Designing a nanobody against proteasome assembly chaperone 4

The target is Babesia proteasome assembly chaperone 4: MEVHKTSFTVYDKVINVLSVEFDKGVYIWVGDESQVCKDLHCGFPFKNIQGEEVVGSTLIGDLDTLSCDLSKTFAKRFNTAVFMSYNIDENDSTMLSLLQEALIKALVDMYPQYAKN

The starting nanobody, numbered sequentially rather than by an antibody scheme: EVQLVESGGGLVQPGGSLRLSCAASGSSFSIVYQAWYRQAPGKGRELVAGINDDGDTKYADSVKGRFTISRDNAKNTLYLQMNSLRPEDTAVYYCAFLVYDLRRKTYQAYWGQGTLVTVSS

This is the structural model for those sequences.
């Protein structure tokens, strides 16, 4: 079990990432300097007749949060279970979409064995 | 220190076409993601189309099949081809570049000033 840490800034907002790889999945915490953990969601990849799909499950906290969406996004991209807790308080959908793209790049760089060719 | 300038907006009739351009100037960054956003009067800014450094594209459902994002890396220019335009496409269109600053090891987003697209008969 290996712990990975990184941070990056978008619009002067510092984003911290902590990730732990375990046997059949990854845990990803994303937060700011307050270091809170508001929820926990899991995305799980599977294949069906329609192709590659993903299913989400809420483990702790409210349903249908951004942590849920992100867990499914990364589970599909990494083809493994992803346990996600996203704790950045951002209501601007434009800023949110850019934060997500930065997060994707940072996590792909953290786990090059999962990156698309 | 990346500067983005949009062009190509204007007035067009429903069913018409426009091509937006976004020229980038500046140095010392690695481009991670490029996108077009739009803001209609009284509404929030929304993603229209994006393209990452691998060339993967994504589109808002409302524009799929009608709009095409592309780029010319040699000219540092991002494009949006807009076909079959509808009145609901009326908005100010903004380009955005997400870059990684290798010196500071940070991601930074840059925006253009916007270009107005009006679709009206």
């Amino acid at each position: 079990m290996e712990v990975h840490k990184t941070s990056f800034t978008v619009y002067d907002k510092v984003i911290n990432v902590l990730s732990v790889e375990f046997d059949k999945g990854v845990y990803i915490w994303v937060g700011d300097e307050s270091q809170v953990c508001k929820d926990l969601h899991c995305g799980f990849p599977f294949k069906n007749i329609q192709g590659e799909e993903v299913v989400g499950s809420t483990l702790i906290g409210d349903l249908d949060t951004l942590s849920c969406d992100l867990s499914k996004t990364f589970a599909k991209r990494f083809n493994t279970a992803v346990f996600m807790s996203y704790n950045i308080d951002e209501n601007d959908s434009t800023m949110l979409s850019l934060l997500q793209e930065a997060l994707i790049k940072a996590l792909v760089d953290m786990y090059p064995q999962y990156a698309k060719n | 220190e990346v500067q983005l300038v949009e062009s190509g907006g204007g007035l067009v009739q429903p069913g018409g076409s426009l091509r937006l351009s976004c020229a980038a100037s500046g140095s010392s960054f690695s481009i991670v993601y490029q996108a077009w956003y739009r803001q209609a009067p009284g509404k929030g800014r929304e993603l229209v189309a994006g393209i990452n450094d691998d060339g993967d594209t994504k589109y808002a459902d409302s524009v799929k099949g009608r709009f095409t994002i592309s780029r010319d890396n040699a000219k540092n220019t991002l494009y949006l081809q807009m076909n079959s335009l509808r009145p609901e496409d009326t908005a100010v269109y903004y380009c955005a570049f997400l870059v990684y600053d290798l010196r500071r090891k940070t991601y930074q987003a840059y925006w253009g000033q916007g270009t107005l697209v009006t679709v009206s008969s």

All structures and binding outcomes here are computed predictions, not laboratory measurements.

Round 1. The starting design is the first reference, and its CDR3 residue Ala109 rests against target Tyr11. What does A109G do?

Prediction: Affinity is much lower, and no reliable pose emerges. Losing the methyl group probably removes packing and loosens the backbone.

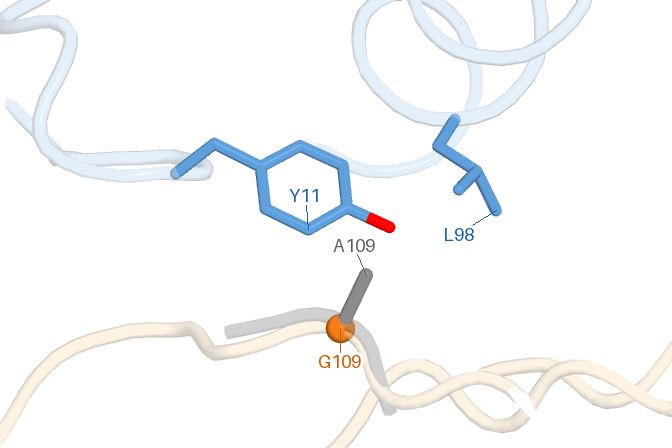
A109G overlaid on the earlier pose near target Tyr11 and Leu98, with old side chains gray, new ones orange and target residues blue. The close-ups each come from a single predicted structure, whose polar contacts are dashed; some don't hold up in repeat predictions, and the text doesn't count them.

Round 2. Binder Val32 touches target Lys105, and binder Leu98 meets the helix residues Glu101 and Ala102. Binder Tyr107 lies against target Phe8, Ala102 and Lys105 and pairs its backbone with Thr9. How does V32E/L98W/Y107G fare?

Prediction: Binding is expected to weaken greatly, with no dependable pose. Crowding by tryptophan or flexibility from glycine could contribute.

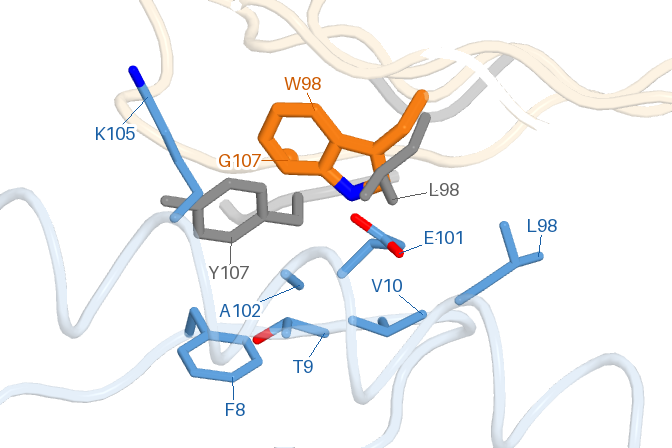
Y107G and L98W overlaid on the earlier pose near target Phe8, Glu101 and Ala102.

Round 3. Binder Lys58, in CDR2, forms a salt bridge with target Glu101, while Tyr107 sits between the target's strand and helix. What follows from K58L/Y107F?

Prediction: Affinity is about the same, so the reference stays. Leu58 makes no lasting contact, while Phe107 adds target Val10 and a backbone hydrogen bond with Tyr11. A loss and a gain may cancel.

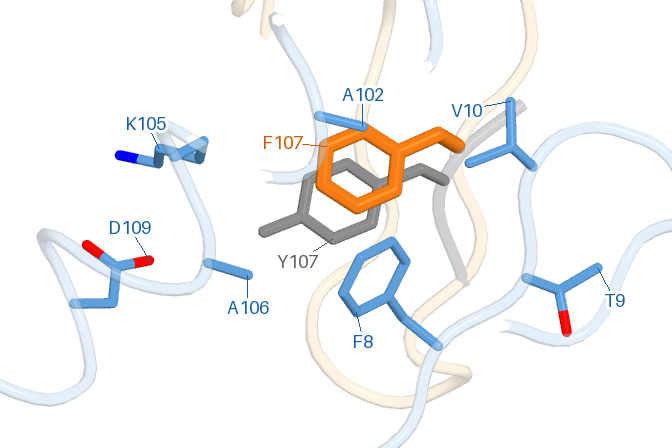
Y107F beside target Phe8, Val10, Ala102 and Lys105.

Round 4. Binder Asp56 has no stable partner, Lys58 pairs with target Glu101, and Tyr107 touches target Phe8. What about D56A/K58R/Y107D?

Prediction: Modelled affinity falls sharply, and the pose is uncertain. Burying aspartate among nonpolar groups is one plausible cost.

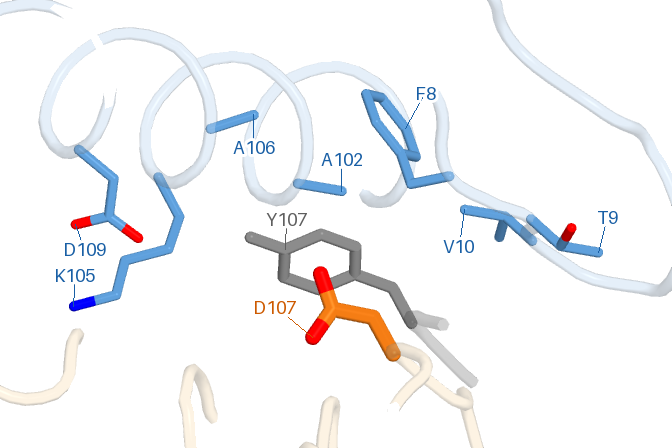
Y107D overlaid on the earlier pose near target Phe8 and Ala102.

Round 5. Binder Val32, Thr106 and Tyr107 touch target Lys105, Thr9 and Phe8, respectively. What does V32L/T106S/Y107S bring?

Prediction: Affinity is lower, without a trustworthy pose. Polar serine may suit the surroundings of position 107 poorly, though its effect is not isolated.

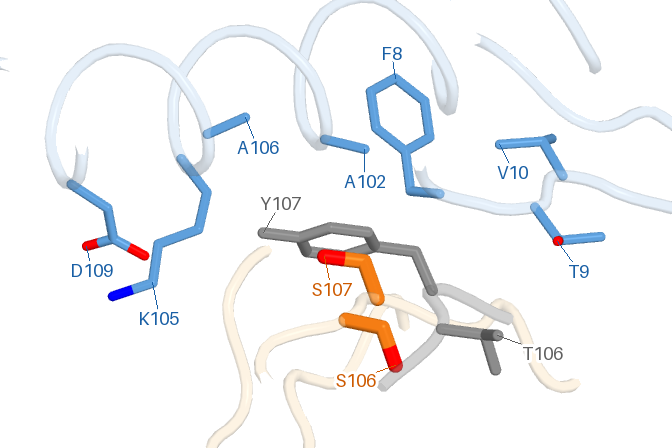
Y107S and T106S near target Phe8, Thr9 and Val10.

Round 6. D56W/Y107W puts tryptophan in place of the binder's unpartnered Asp56 and of Tyr107, which lies against target Phe8 and Ala102. How does binding respond?

Prediction: The pair is predicted to weaken binding greatly. No pose is convincing, and the larger ring may be too bulky between strand and helix.

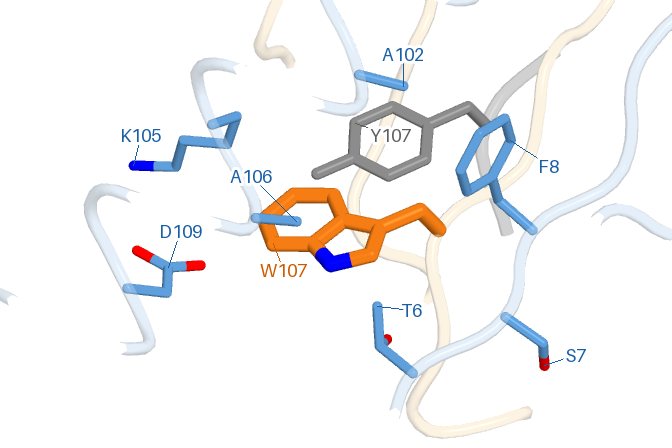
Y107W near target Thr6, Phe8 and Lys105.

Round 7. What happens when K58P alone replaces the binder lysine that bridges to target Glu101?

Prediction: Affinity is far lower, with no settled pose. Round 3 tolerates losing this bridge, so proline probably also disturbs the nanobody's backbone.

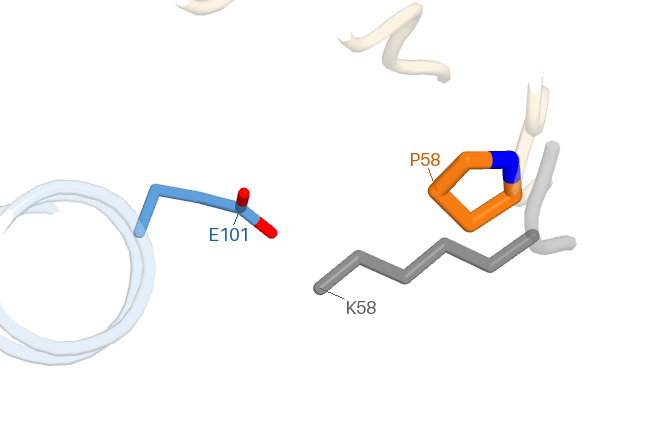
K58P beside target Glu101.

Round 8. Binder Lys58 and Leu98 both contact target Glu101, and Tyr107 meets target Phe8. What comes of K58H/L98E/Y107L?

Prediction: Much weaker binding is expected, and the pose is unresolved. The new Glu98 could be repelled by target Glu101, although the other changes may share the cost.

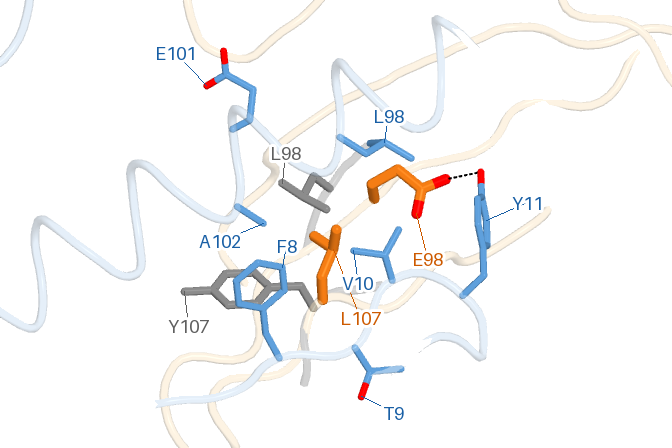
Y107L and L98E near target Phe8, Glu101 and Ala102.

Round 9. Binder Asp54, in CDR2, has no consistent contact with the target. Does D54G matter?

Prediction: Affinity is essentially unchanged, and the reference stays. Gly54 also lacks a partner, which may explain the tolerance, although binder Arg45 loses a hydrogen bond to target Ser93.

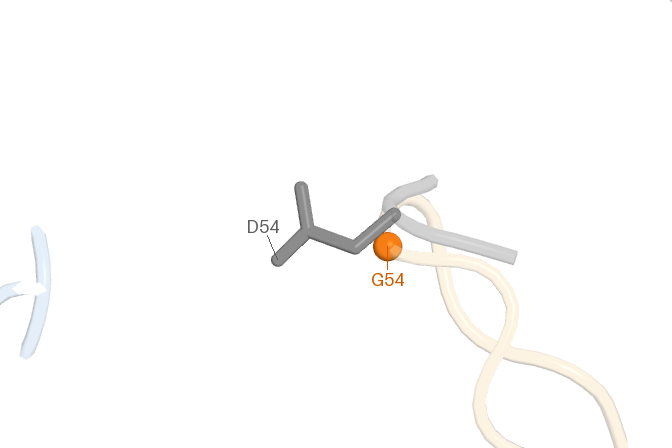
D54G, with no target residue close enough to draw.

Round 10. Binder Thr106 leans on target Thr9, and Tyr107 on target Phe8, Ala102 and Lys105. What does T106A/Y107A do?

Prediction: Affinity holds roughly level, and the change is not kept. Ala106 only grazes the strand, but Ala107 makes backbone hydrogen bonds with target Thr9 and Tyr11, and binder Tyr100 reaches target Lys105. These contacts seem to compensate for the missing ring.

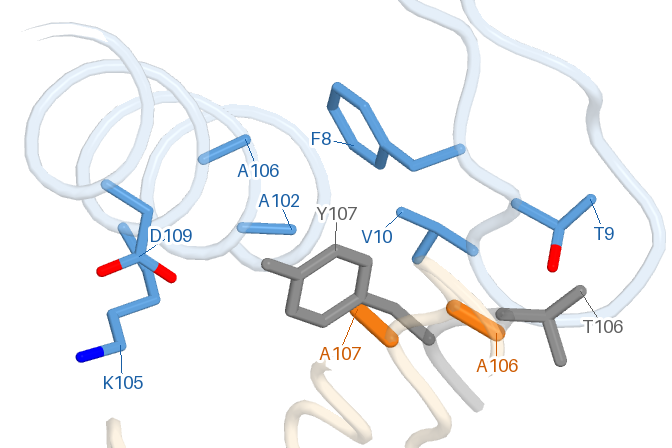
Y107A and T106A near target Phe8, Thr9 and Lys105.

Round 11. Binder Leu98 and Tyr107 share target Ala102, while Ala109 touches target Tyr11. How does L98G/Y107R/A109L compare?

Prediction: Computed affinity drops steeply, leaving no reliable pose. Lost packing, a positive charge near target Lys105 and crowding at binder position 109 are all possible causes.

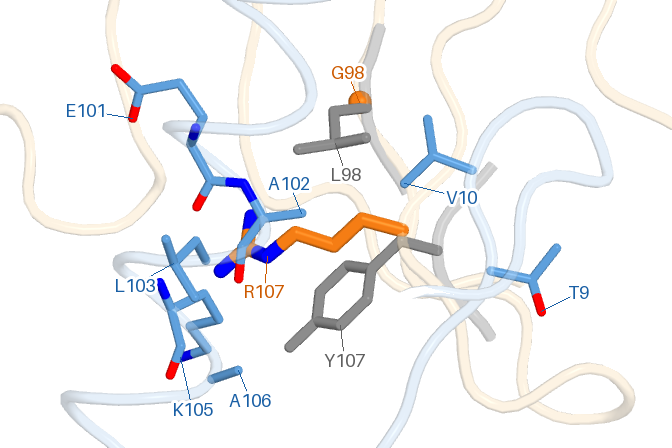
Y107R and L98G overlaid on the earlier pose near target Glu101, Ala102 and Lys105.

Round 12. Y107F alone removes the hydroxyl from the binder ring lying against target Phe8, Ala102 and Lys105. What is the effect?

Prediction: Affinity is higher, and this design becomes the reference. Phe107 adds target Val10 and backbone pairing with Tyr11. Binder Lys105 pairs its backbone with target Thr9, and Asp54 and Asp56 bridge to target Arg77, though binder Trp111 loses some packing. The less polar ring probably seats CDR3 better. Comparison with round 3 suggests that binder Lys58 is worth keeping.

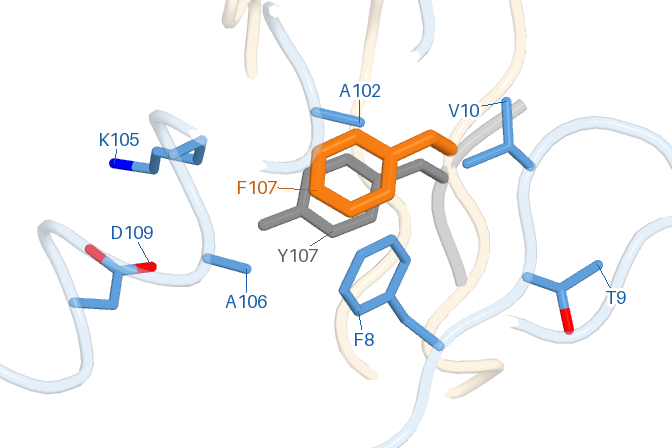
Y107F among target Phe8, Val10, Ala102 and Lys105.

Round 13. Binder Asp56 now pairs with target Arg77, Thr106 touches target Thr9, and Phe107 lies against target Phe8 and Val10. What about D56T/T106V/F107Q?

Prediction: The set is predicted to weaken binding substantially. Thr56 and Val106 make no lasting contacts, and both bridges to target Arg77 disappear. Gln107 stays near target Phe8 but loses Val10 and the pairing with Tyr11. These losses probably add up.

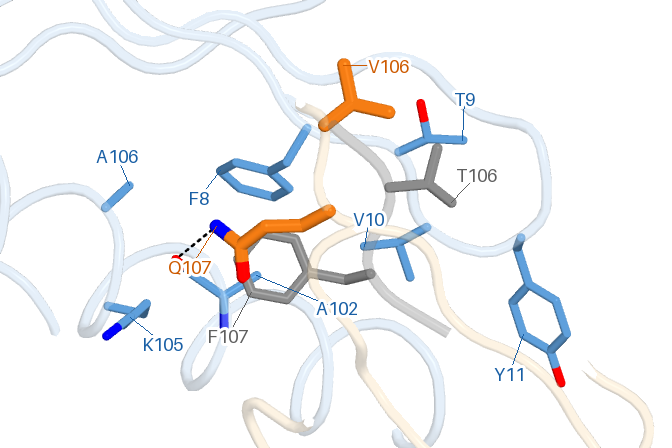
F107Q and T106V near target Phe8, Thr9, Val10 and Tyr11.

Round 14. Binder Asp53, in CDR2, forms a salt bridge with target Lys105, and Thr106 rests on target Thr9. What does D53E/T106S yield?

Prediction: Affinity is higher, and both changes join the reference. Glu53 keeps the bridge and also packs against that lysine, plausibly through its extra methylene. Ser106 meets target Ser7, and Phe107 gains target Thr6 and backbone pairing with Ser7, while the Arg77 bridges are lost. Neither change can take sole credit.

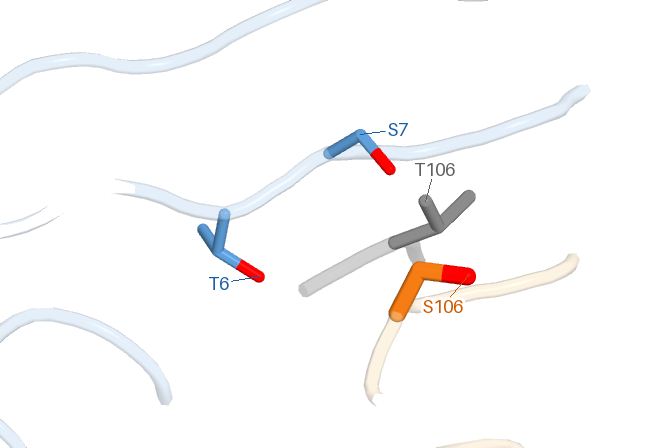
T106S near target Thr6 and Ser7, with the old binder overlaid on the new pose.

Round 15. Binder Val32 touches target Lys105, Lys58 pairs with target Glu101, and binder Leu98 contacts target Phe8, Glu101 and Ala102. How does V32Y/K58R/L98V fare?

Prediction: Affinity is much lower, with no dependable pose. Tyrosine may crowd the helix, or the shorter valine may fail to reach it.

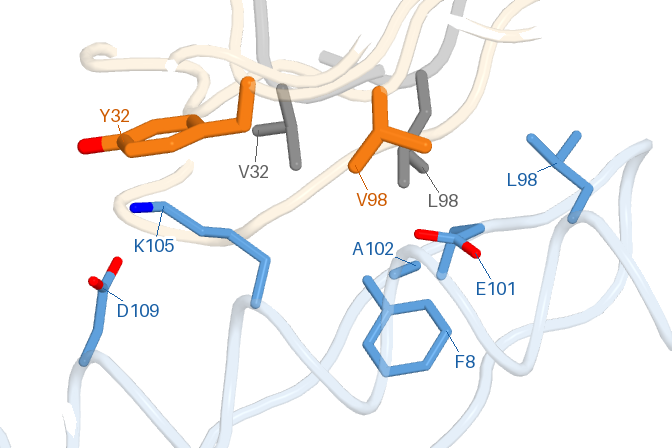
L98V and V32Y near target Phe8, Glu101 and Lys105.

Round 16. Binder Glu53 offers target Lys105 both packing and an opposite charge. What follows from E53S?

Prediction: The change is predicted to weaken binding. Ser53 has no stable partner, and the return of the Asp54 and Asp56 bridges to target Arg77 does not compensate. An acid that reaches target Lys105 therefore appears valuable.

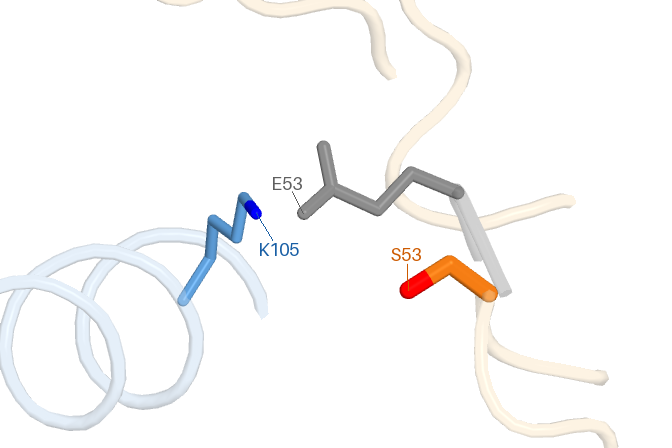
E53S beside target Lys105.

Round 17. Binder Tyr100 brushes target Thr6, and Ser106 touches target Ser7. Ala109 now lies against target Phe8 and Val10 and pairs its backbone with Thr9. What does Y100R/S106D/A109K do?

Prediction: Far weaker binding is expected, and no clear pose forms. A long, charged lysine probably fits poorly in alanine's nonpolar site, but the three effects cannot be separated.

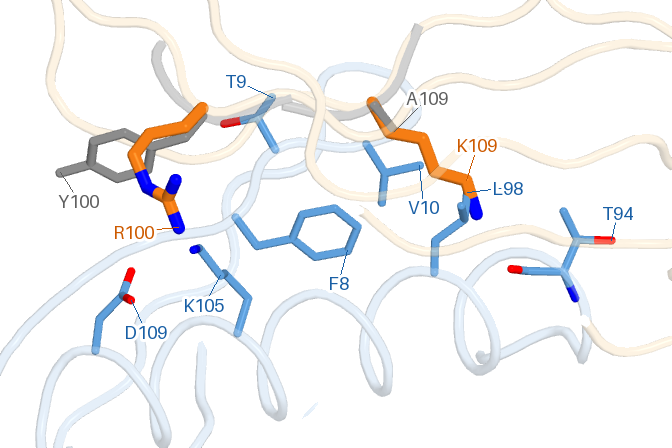
A109K and Y100R overlaid on the earlier pose near target Phe8, Val10 and Lys105.

Round 18. In CDR1, Val32 touches target Lys105, and Tyr33 touches target Leu98 and Glu101. Leu102, in CDR3, has no regular partner. What comes of V32I/Y33H/L102R?

Prediction: The set is predicted to strengthen binding and becomes the reference. The pose shifts, with Ile32 spanning target Glu101 and Lys105 and His33 retaining Glu101. Arg102 bridges to target Asp109, despite sitting near the like charge of target Lys105, and Asp54 regains target Arg77. The added packing and charge pairs may outweigh that repulsion, though no single change is isolated.

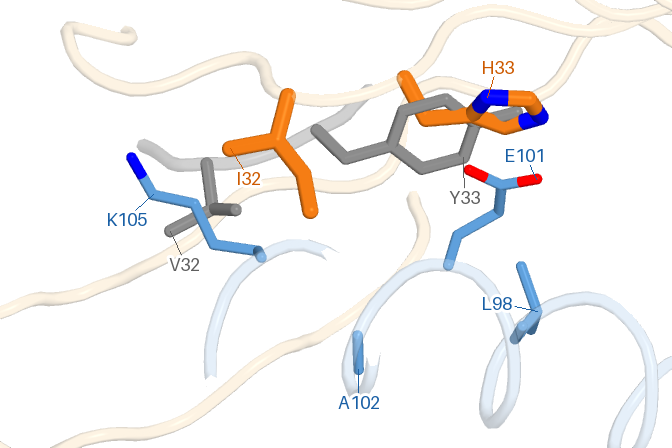
V32I and Y33H near target Leu98, Glu101 and Lys105.

The best design carries V32I/Y33H/D53E/L102R/T106S/Y107F. Its interface is confidently modelled, and its predicted affinity is much higher than that of the starting design.

Final sequence: EVQLVESGGGLVQPGGSLRLSCAASGSSFSIIHQAWYRQAPGKGRELVAGINEDGDTKYADSVKGRFTISRDNAKNTLYLQMNSLRPEDTAVYYCAFLVYDRRRKSFQAYWGQGTLVTVSS

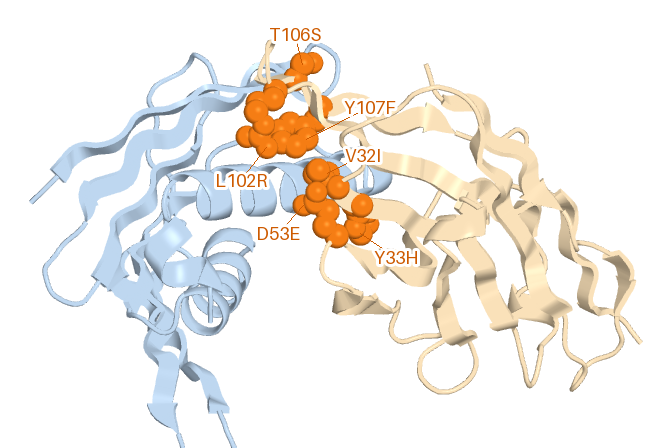
The final complex, with the target pale blue, the binder pale orange and side chains that differ from the start as orange spheres.

The predictions favor a CDR3 that pairs its backbone with target Thr9 and Tyr11. Phenylalanine is the best-supported choice at binder position 107, between target Phe8, Val10, Ala102 and Lys105, although alanine is tolerated alongside T106A. Alanine at binder position 109 and leucine at 98 supply nearby packing, while the unchanged framework residues Tyr37, Arg45 and Trp111 meet the target helix around Ser93, Thr94 and Ser97.

They also favor complementary charges: binder Glu53 for target Lys105 and binder Lys58 for target Glu101. Bridges from Asp54 and Asp56 to target Arg77 seem more dispensable. Binder Arg102, facing target Asp109, is supported only in combination, as are Ile32, His33 and Ser106.

The clearest things to avoid in the binder are glycine at 109, proline at 58 and serine at 53. Combined changes also argue, less directly, against charged, strongly polar or oversized side chains at 107, larger ones at 109, and replacing the binder's Leu98.